# Substitutions in a minibinder against a pentapeptide repeat protein

The target is a bacterial pentapeptide repeat-containing protein.

Target sequence: MAHRELSQDPMYQLLKHGQIEEFNERRAAGEECSLESADLRGVDLRTLDARGLNMADAYLRHADLRGVDLRQTILEGASINSAKISGTYFPASISAAEITLSLVHGTRIRVRG

Starting binder sequence: EKIFDDIKNPKTKKVLMAIYQVILEEGERPTRREVSRRFSDDYEPEFGLDKKEVAAFLDELEKRENQ

Here is the predicted structure of the unmutated complex.
Amino acid sequence: MAHRELSQDPMYQLLKHGQIEEFNERRAAGEECSLESADLRGVDLRTLDARGLNMADAYLRHADLRGVDLRQTILEGASINSAKISGTYFPASISAAEITLSLVHGTRIRVRG
Amino acid sequence: EKIFDDIKNPKTKKVLMAIYQVILEEGERPTRREVSRRFSDDYEPEFGLDKKEVAAFLDELEKRENQ
């Protein structure tokens, strides 16, 4: 399969347009989605089922992640500047210091091996 | 740290110091690779970073790694 533009990915478009429930349903039914390097700035992601989701290098500035469970989500290189993270669960491989650094300064998260 | 003395842009200095400190707190060496991995490929204007100063800081880190 040749490289597919993310902007043309129907699963990515569901998130961009706030259709989180449909995104979750399609993933649960087996539809694959990678959000590597995805532009998700300002997107309301509350209720997202993020288990196993690849969000490496994703741009999450101003995204709403409140209550989202990211413990099984790939987040290497993601940035969360000014995101809403009350009640958000992060993988144990990401230190609180890295989360704070990204939140405050917009740096890309480094996952500890 | 004297490595920060040549950084004139206050936002750039603050961000580089914060990155440097986080790496040290994790027990790692602040190398060119480790510091640079935390920057996006694309500096946005709202971050206010001086790209030339960031590059000079990274060059200084690499220089120190080769001693």

All structures and binding changes here are computed rather than measured, reflecting how a prediction model judges each variant's interface.

Round 1. Changing S to G at position 40 of the binder is predicted to improve binding greatly. This loop residue only grazes the target's R108, before and after, so direct contact explains little. Binder R38 does lose an unfavorable approach to target R110, and glycine may let the loop settle into a more comfortable conformation. This variant becomes the incumbent.

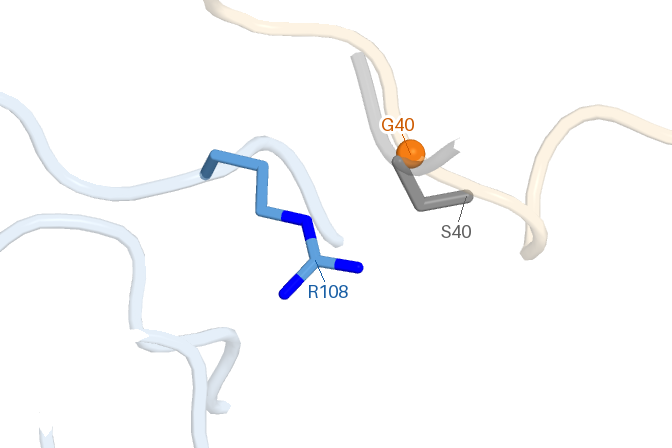
S to G at position 40 near target R108, with the old side chain gray, the new one orange and target residues blue. Here and below, any dashes link polar atoms that lie close in one sampled model; the text counts only contacts that most of the models share.

Round 2. With R to D at position 38, in helix 2, the design badly underperforms the incumbent in silico. The arginine forms a salt bridge with target E98, lies against T107 and R110, and hydrogen-bonds to R108 backbone to backbone. The variant cannot be placed reliably, plausibly because aspartate brings a negative charge toward E98.

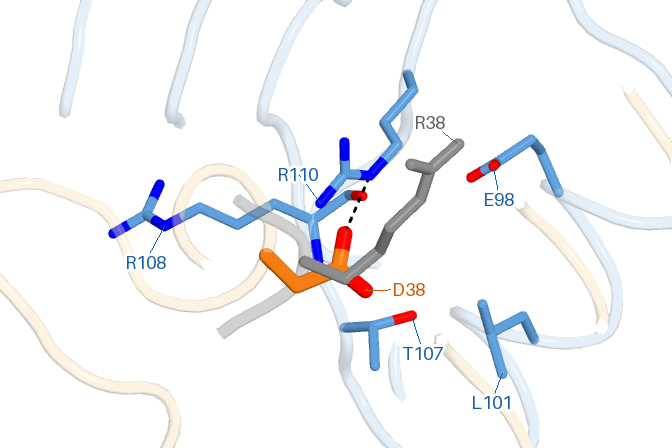
R to D at position 38, with target E98, L101, T107, R108 and R110.

Round 3. I to L at position 19 is predicted to impair binding severely. From helix 1, isoleucine touches target L101 and T107; leucine reaches only L101, and binder R38 also loses T107. These are small changes for so large an effect, but I suspect shape matters, since leucine branches farther from the backbone. The incumbent keeps I19.

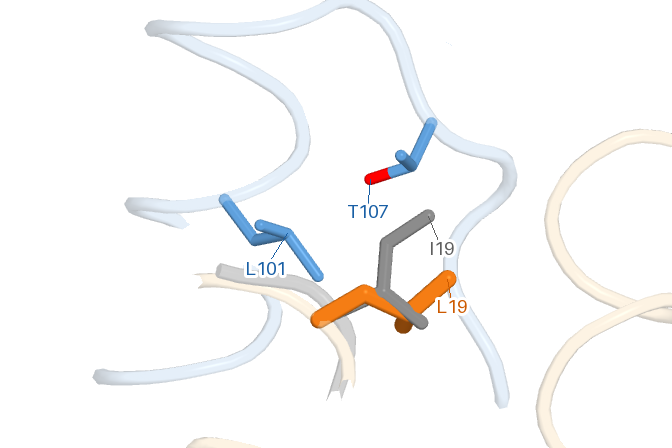
I to L at position 19, beside target L101 and T107.

Round 4. E to L at position 25 leaves predicted binding about the same. Either side chain merely brushes target A97 from helix 1, so the added hydrophobic surface probably has little to bury itself against. The substitution is not kept.

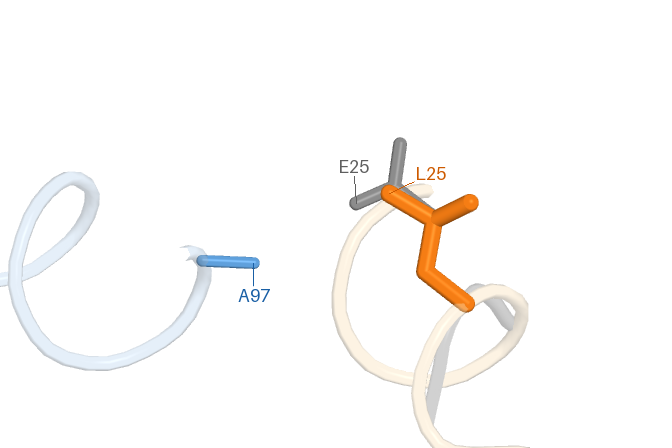
E to L at position 25, near target A97.

Round 5. Together, V to M at position 22, E to Q at position 26 and R to W at position 37 underperform in silico. The binder shifts: M22 loses target L101, and Q26 gives up the hydrogen bond to target S95. Tryptophan spreads over target G77 and R108 through R110, but forfeits arginine's salt bridge with E76. Binder K14 also leaves target H105, so a loosened helix 1 may be responsible, though no substitution can be singled out.

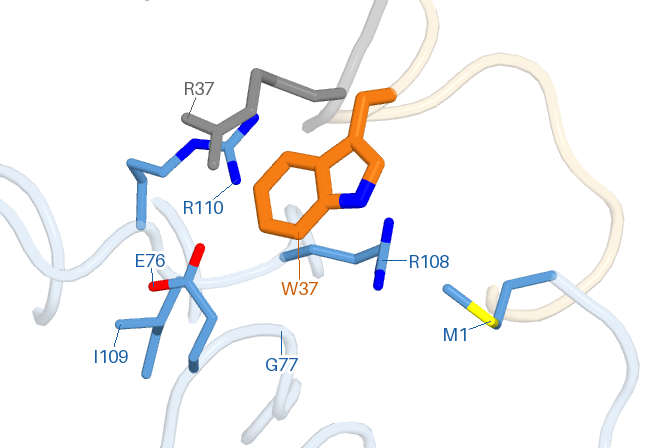
R to W at position 37, with target E76, G77, R108, I109 and R110.

Round 6. Combining V to W at position 22, R to H at position 38 and F to Q at position 47 is predicted to impair binding sharply. No trustworthy complex emerges. Tryptophan may be too large for valine's place against target A97, E98 and L101, while the other substitutions put the salt bridge to target E98 and the packing against R61 at risk.

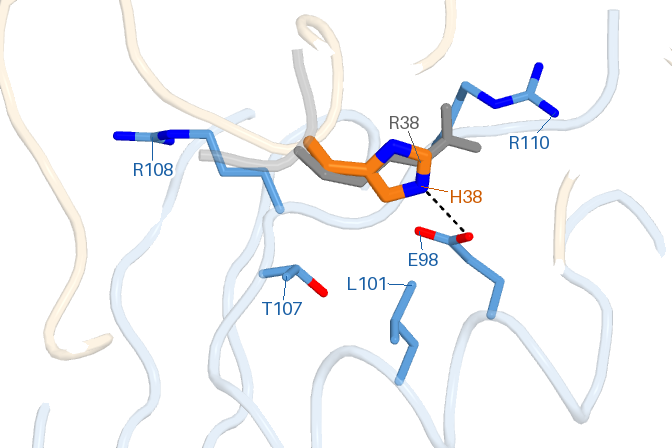
R to H at position 38, among target E98, L101, T107, R108 and R110.

Round 7. A to E at position 18, R to Y at position 38 and D to N at position 41 roughly match the incumbent in silico. Binder E18 gains a hydrogen bond to target H105, and Y38 hydrogen-bonds to target E98 and R110 while keeping the backbone link to R108. Position 41 stays out of contact. Binder E26, E28 and E34 now pair with target R110, but I19 loses its packing, so gains and losses may cancel. The incumbent stays.

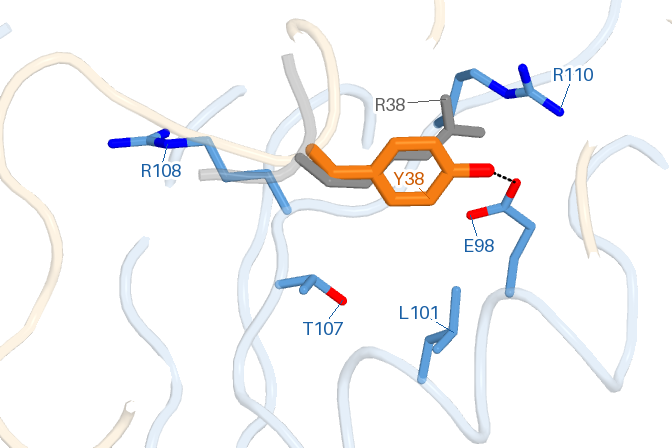
R to Y at position 38, with target E98, L101, T107, R108 and R110.

Round 8. A variant carrying R to W at position 38, D to E at position 41 and D to Y at position 42 underperforms by a wide margin in silico. In the incumbent, R38 pairs with target E98 and D42 rests on target Y59, while D41 has no consistent partner. Two large rings could crowd those contact sites, but without a dependable structure that is conjecture.

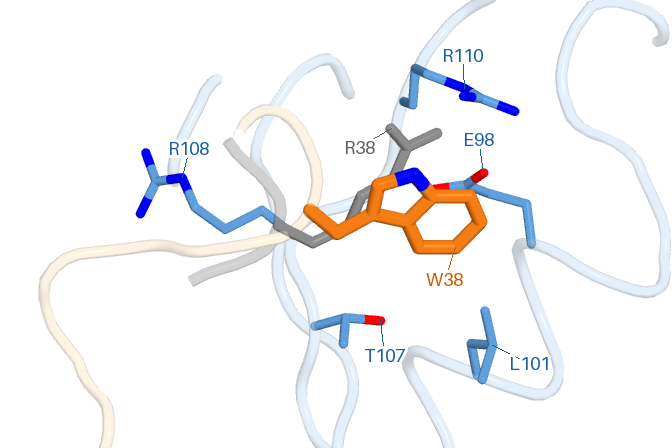
R to W at position 38, alongside target E98, L101, T107, R108 and R110.

Round 9. R to F at position 37 makes little difference to predicted binding. The salt bridge to target E76 disappears, but the ring lies across E76, G77, R108 and R110, and the backbone hydrogen bond moves from R110 to R108. Broad packing can apparently stand in for charge at this helix 2 position. The incumbent retains arginine.

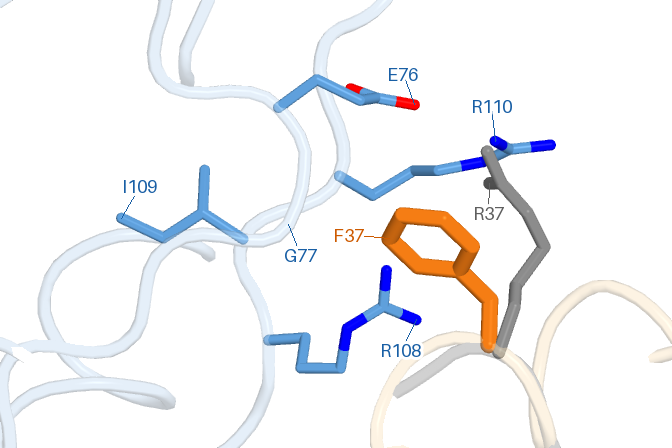
R to F at position 37, with target E76, G77, R108, I109 and R110.

Round 10. R to S at position 38, P to E at position 45 and F to L at position 47 together outperform the incumbent in silico. Serine keeps only the backbone hydrogen bond to target R108, and E45, like the proline, makes no lasting contact. The binder repositions, with L47 on target G106 and T107 whereas F47 lay on R61. Target R110 gains packing from binder I23 and salt bridges from E26 and E34, perhaps because a neighboring arginine is gone. The credit cannot be divided, and all three substitutions pass into the new incumbent.

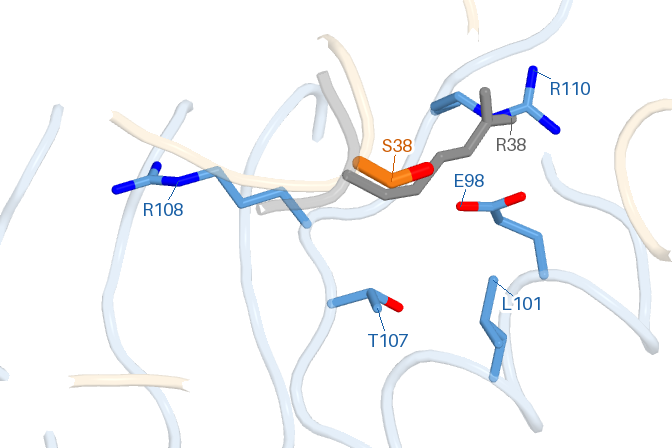
R to S at position 38, among target E98, L101, T107, R108 and R110.

Round 11. Introducing V to N at position 22, I to L at position 23 and F to D at position 39 is predicted to impair binding heavily. The model finds no convincing placement. Asparagine puts a polar group where valine meets target A97 and L101, and leucine may fit differently against target R110. Binder F39 hardly reaches the target, so any cost there may lie in the binder's own fold.

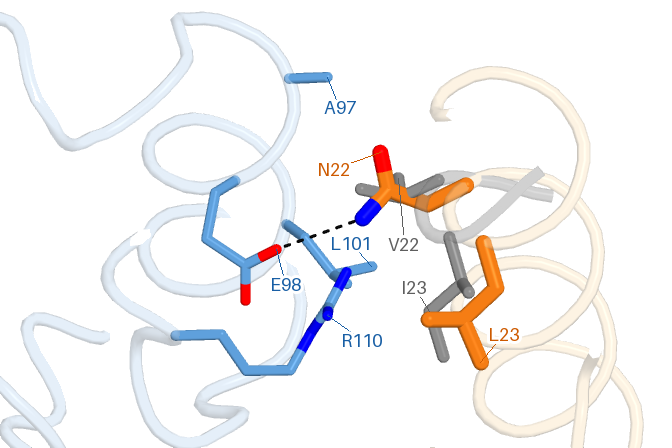
V to N at position 22 and I to L at position 23, with target A97, E98, L101 and R110.

Round 12. With I to F at position 19, R to A at position 37 and D to Y at position 42, the design greatly underperforms in silico. Its docking is uncertain, but each substitution replaces a contact residue: I19 sits on target L101 and T107, R37 pairs with target E76, and D42 now bonds to target Y59 and R108. Disturbing all three sites is presumably too much.

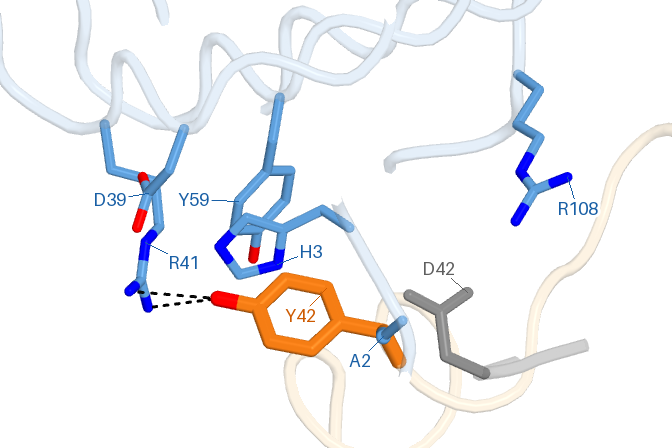
D to Y at position 42, with target residues including R41, Y59 and R108.

Round 13. On its own, R to A at position 37 is predicted to impair binding strongly. Alanine still touches target R110 but loses the salt bridge to E76 and the hydrogen bond to the V111 backbone. Since the previous incumbent tolerates phenylalanine, the likely problem is that alanine removes these bonds and offers too little surface in return.

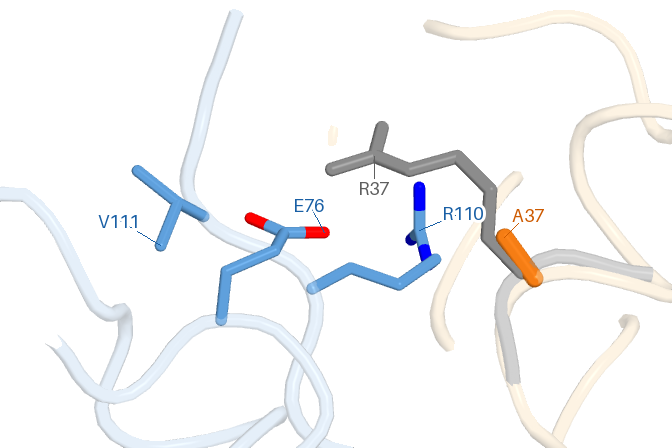
R to A at position 37, beside target E76, R110 and V111.

Round 14. V to K at position 22, E to F at position 25 and R to Q at position 37 underperform severely in silico. Lysine gains a salt bridge with target E98 but sits near the positive R110. Binder F25 finds no steady partner, and Q37 hydrogen-bonds to target R110 while losing E76. Along helix 1, I19, I23 and E26 lose target L101, R110 and S95 respectively, suggesting that the new ion pair cannot pay for a poorly seated helix.

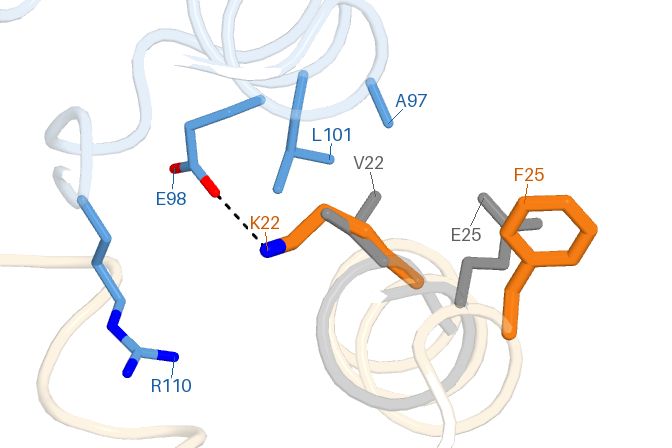
V to K at position 22 and E to F at position 25, with target A97, E98, L101 and R110.

Round 15. The combination of E to Y at position 26, D to Y at position 42 and E to L at position 46 is predicted to impair binding greatly. The three acids pair with target R110, R108 and R41 respectively, and all those salt bridges vanish. Binder Y26 hydrogen-bonds to the target backbone at S95 and R110, Y42 leans on target Y59, and L46 scarcely reaches it. These contacts seem a poor exchange on an arginine-rich surface, especially as binder I19 and V22 also leave target L101.

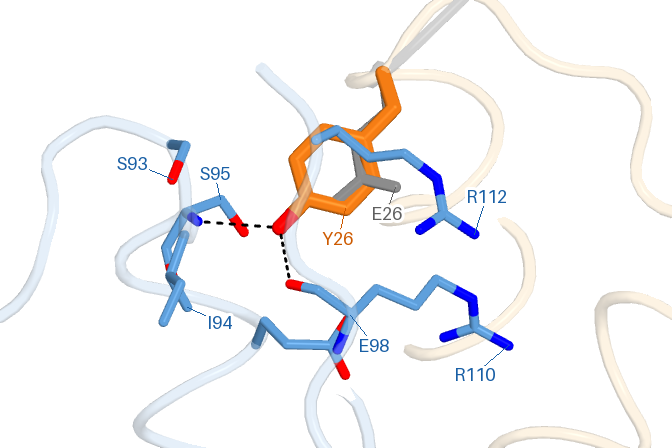
E to Y at position 26, with the old binder laid onto the new pose near target S95, E98, R110 and R112.

Round 16. E to S at position 34, R to Q at position 37 and F to L at position 39 leave predicted binding essentially unchanged. Salt bridges to target R110 and E76 are lost, yet Q37 still lies against R110, and binder V22 picks up target E98. Position 39 remains marginal. Neither bridge appears essential in this setting, and the incumbent stands.

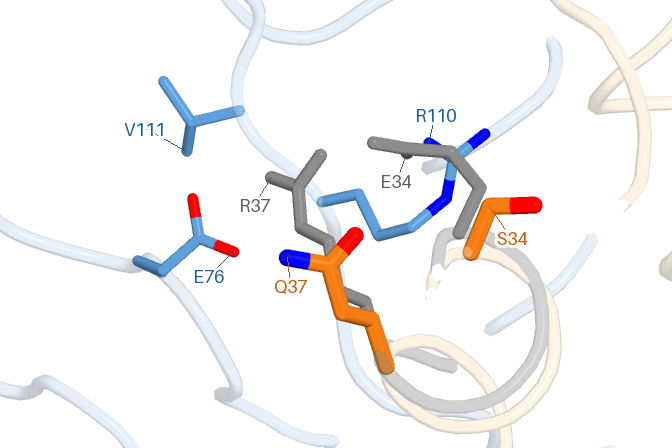
R to Q at position 37 and E to S at position 34, with target E76, R110 and V111.

Round 17. Given K to I at position 11, I to V at position 23 and G to M at position 40, the binder underperforms badly in silico. No reliable arrangement is predicted. Binder K11 has no stable target contact to lose, but valine shortens the side chain resting on target R110. Methionine also removes the glycine favored in round 1, making it a reasonable but unproven suspect.

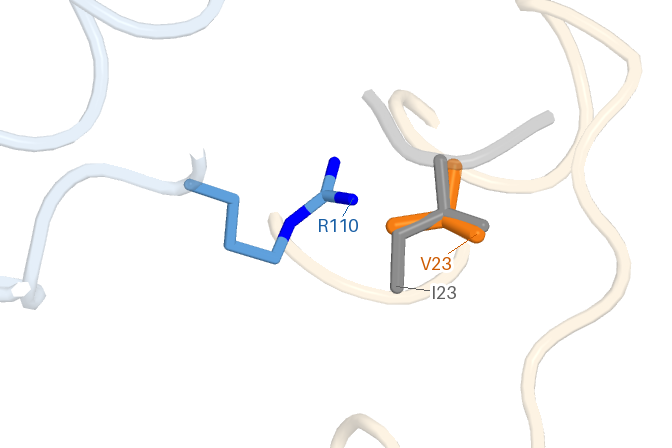
I to V at position 23 near target R110, with the variant laid onto the earlier design's pose.

Round 18. I to V at position 19 performs on a par with the incumbent in silico and is not carried forward. Valine holds target L101 and loses T107, which binder S38 now touches. Leucine also loses T107 in round 3 and fares far worse, so branching near the backbone may matter more than that contact, although the two backgrounds differ.

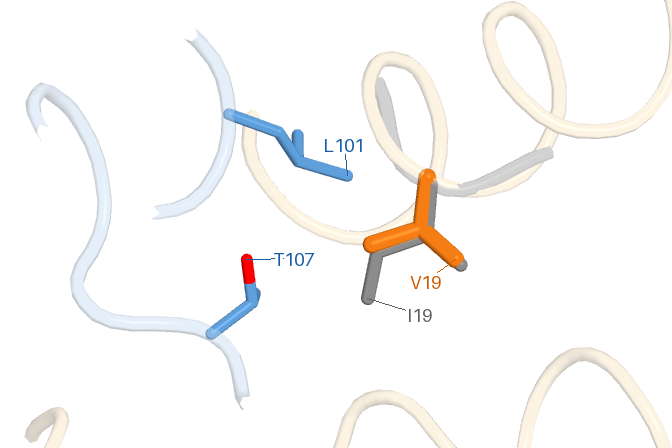
I to V at position 19, beside target L101 and T107.

Round 19. I to E at position 23, F to K at position 39 and D to Q at position 42 are predicted to impair binding drastically. The complex cannot be modelled with confidence. Two hydrophobic residues become charged, which may unsettle the binder's fold, and glutamine cannot reproduce aspartate's salt bridge with target R108.

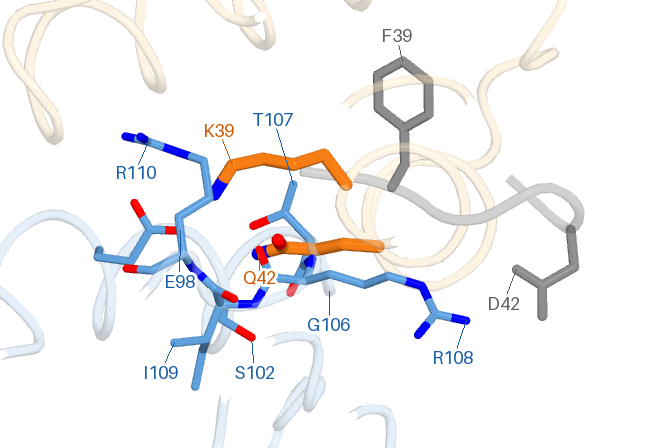
D to Q at position 42 and F to K at position 39, with the variant laid onto the earlier design's pose near target E98, S102 and G106 through R110.

The best design overall is the incumbent from round 10, which far outperforms the start in silico. It carries R to S at position 38, S to G at position 40, P to E at position 45 and F to L at position 47.

Final binder sequence: EKIFDDIKNPKTKKVLMAIYQVILEEGERPTRREVSRSFGDDYEEELGLDKKEVAAFLDELEKRENQ

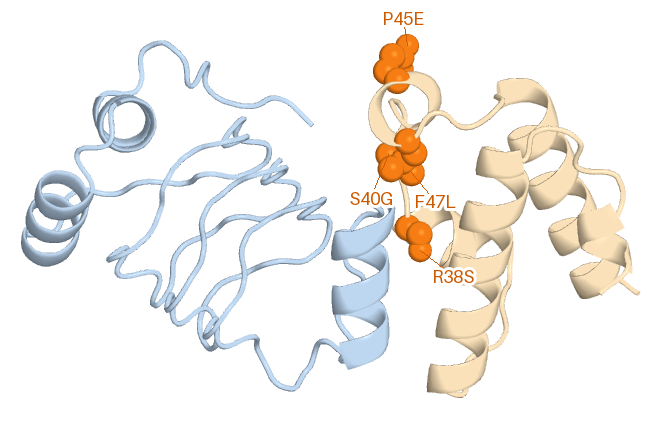
The whole final complex, with the target pale blue, the binder pale orange and side chains that differ from the start as orange spheres.

Against this target, the predictions favor compact hydrophobic side chains along helix 1: isoleucine or valine at position 19 against target L101, valine at 22 against A97 and L101, and isoleucine at 23 against R110. Binder K14 and V15 cover target H105, while L47 in helix 3 covers target G106 and T107. Around this packing, they favor acids at positions 26, 42 and 46, facing target R110, R108 and R41, although the evidence comes from grouped substitutions.

Position 37 appears to need a substantial side chain against target R110, with arginine, phenylalanine and glutamine each tolerated in some setting. Position 38 supplies a backbone hydrogen bond to target R108, for which serine suffices, and glycine at 40 is the one gain traced to a single substitution.

The predictions argue against leucine at 19, alanine at 37 and aspartate at 38, each tested alone. Less directly, they discourage bulky or polar residues at 22 and trading the acids at 26, 42 and 46 for aromatic or aliphatic side chains.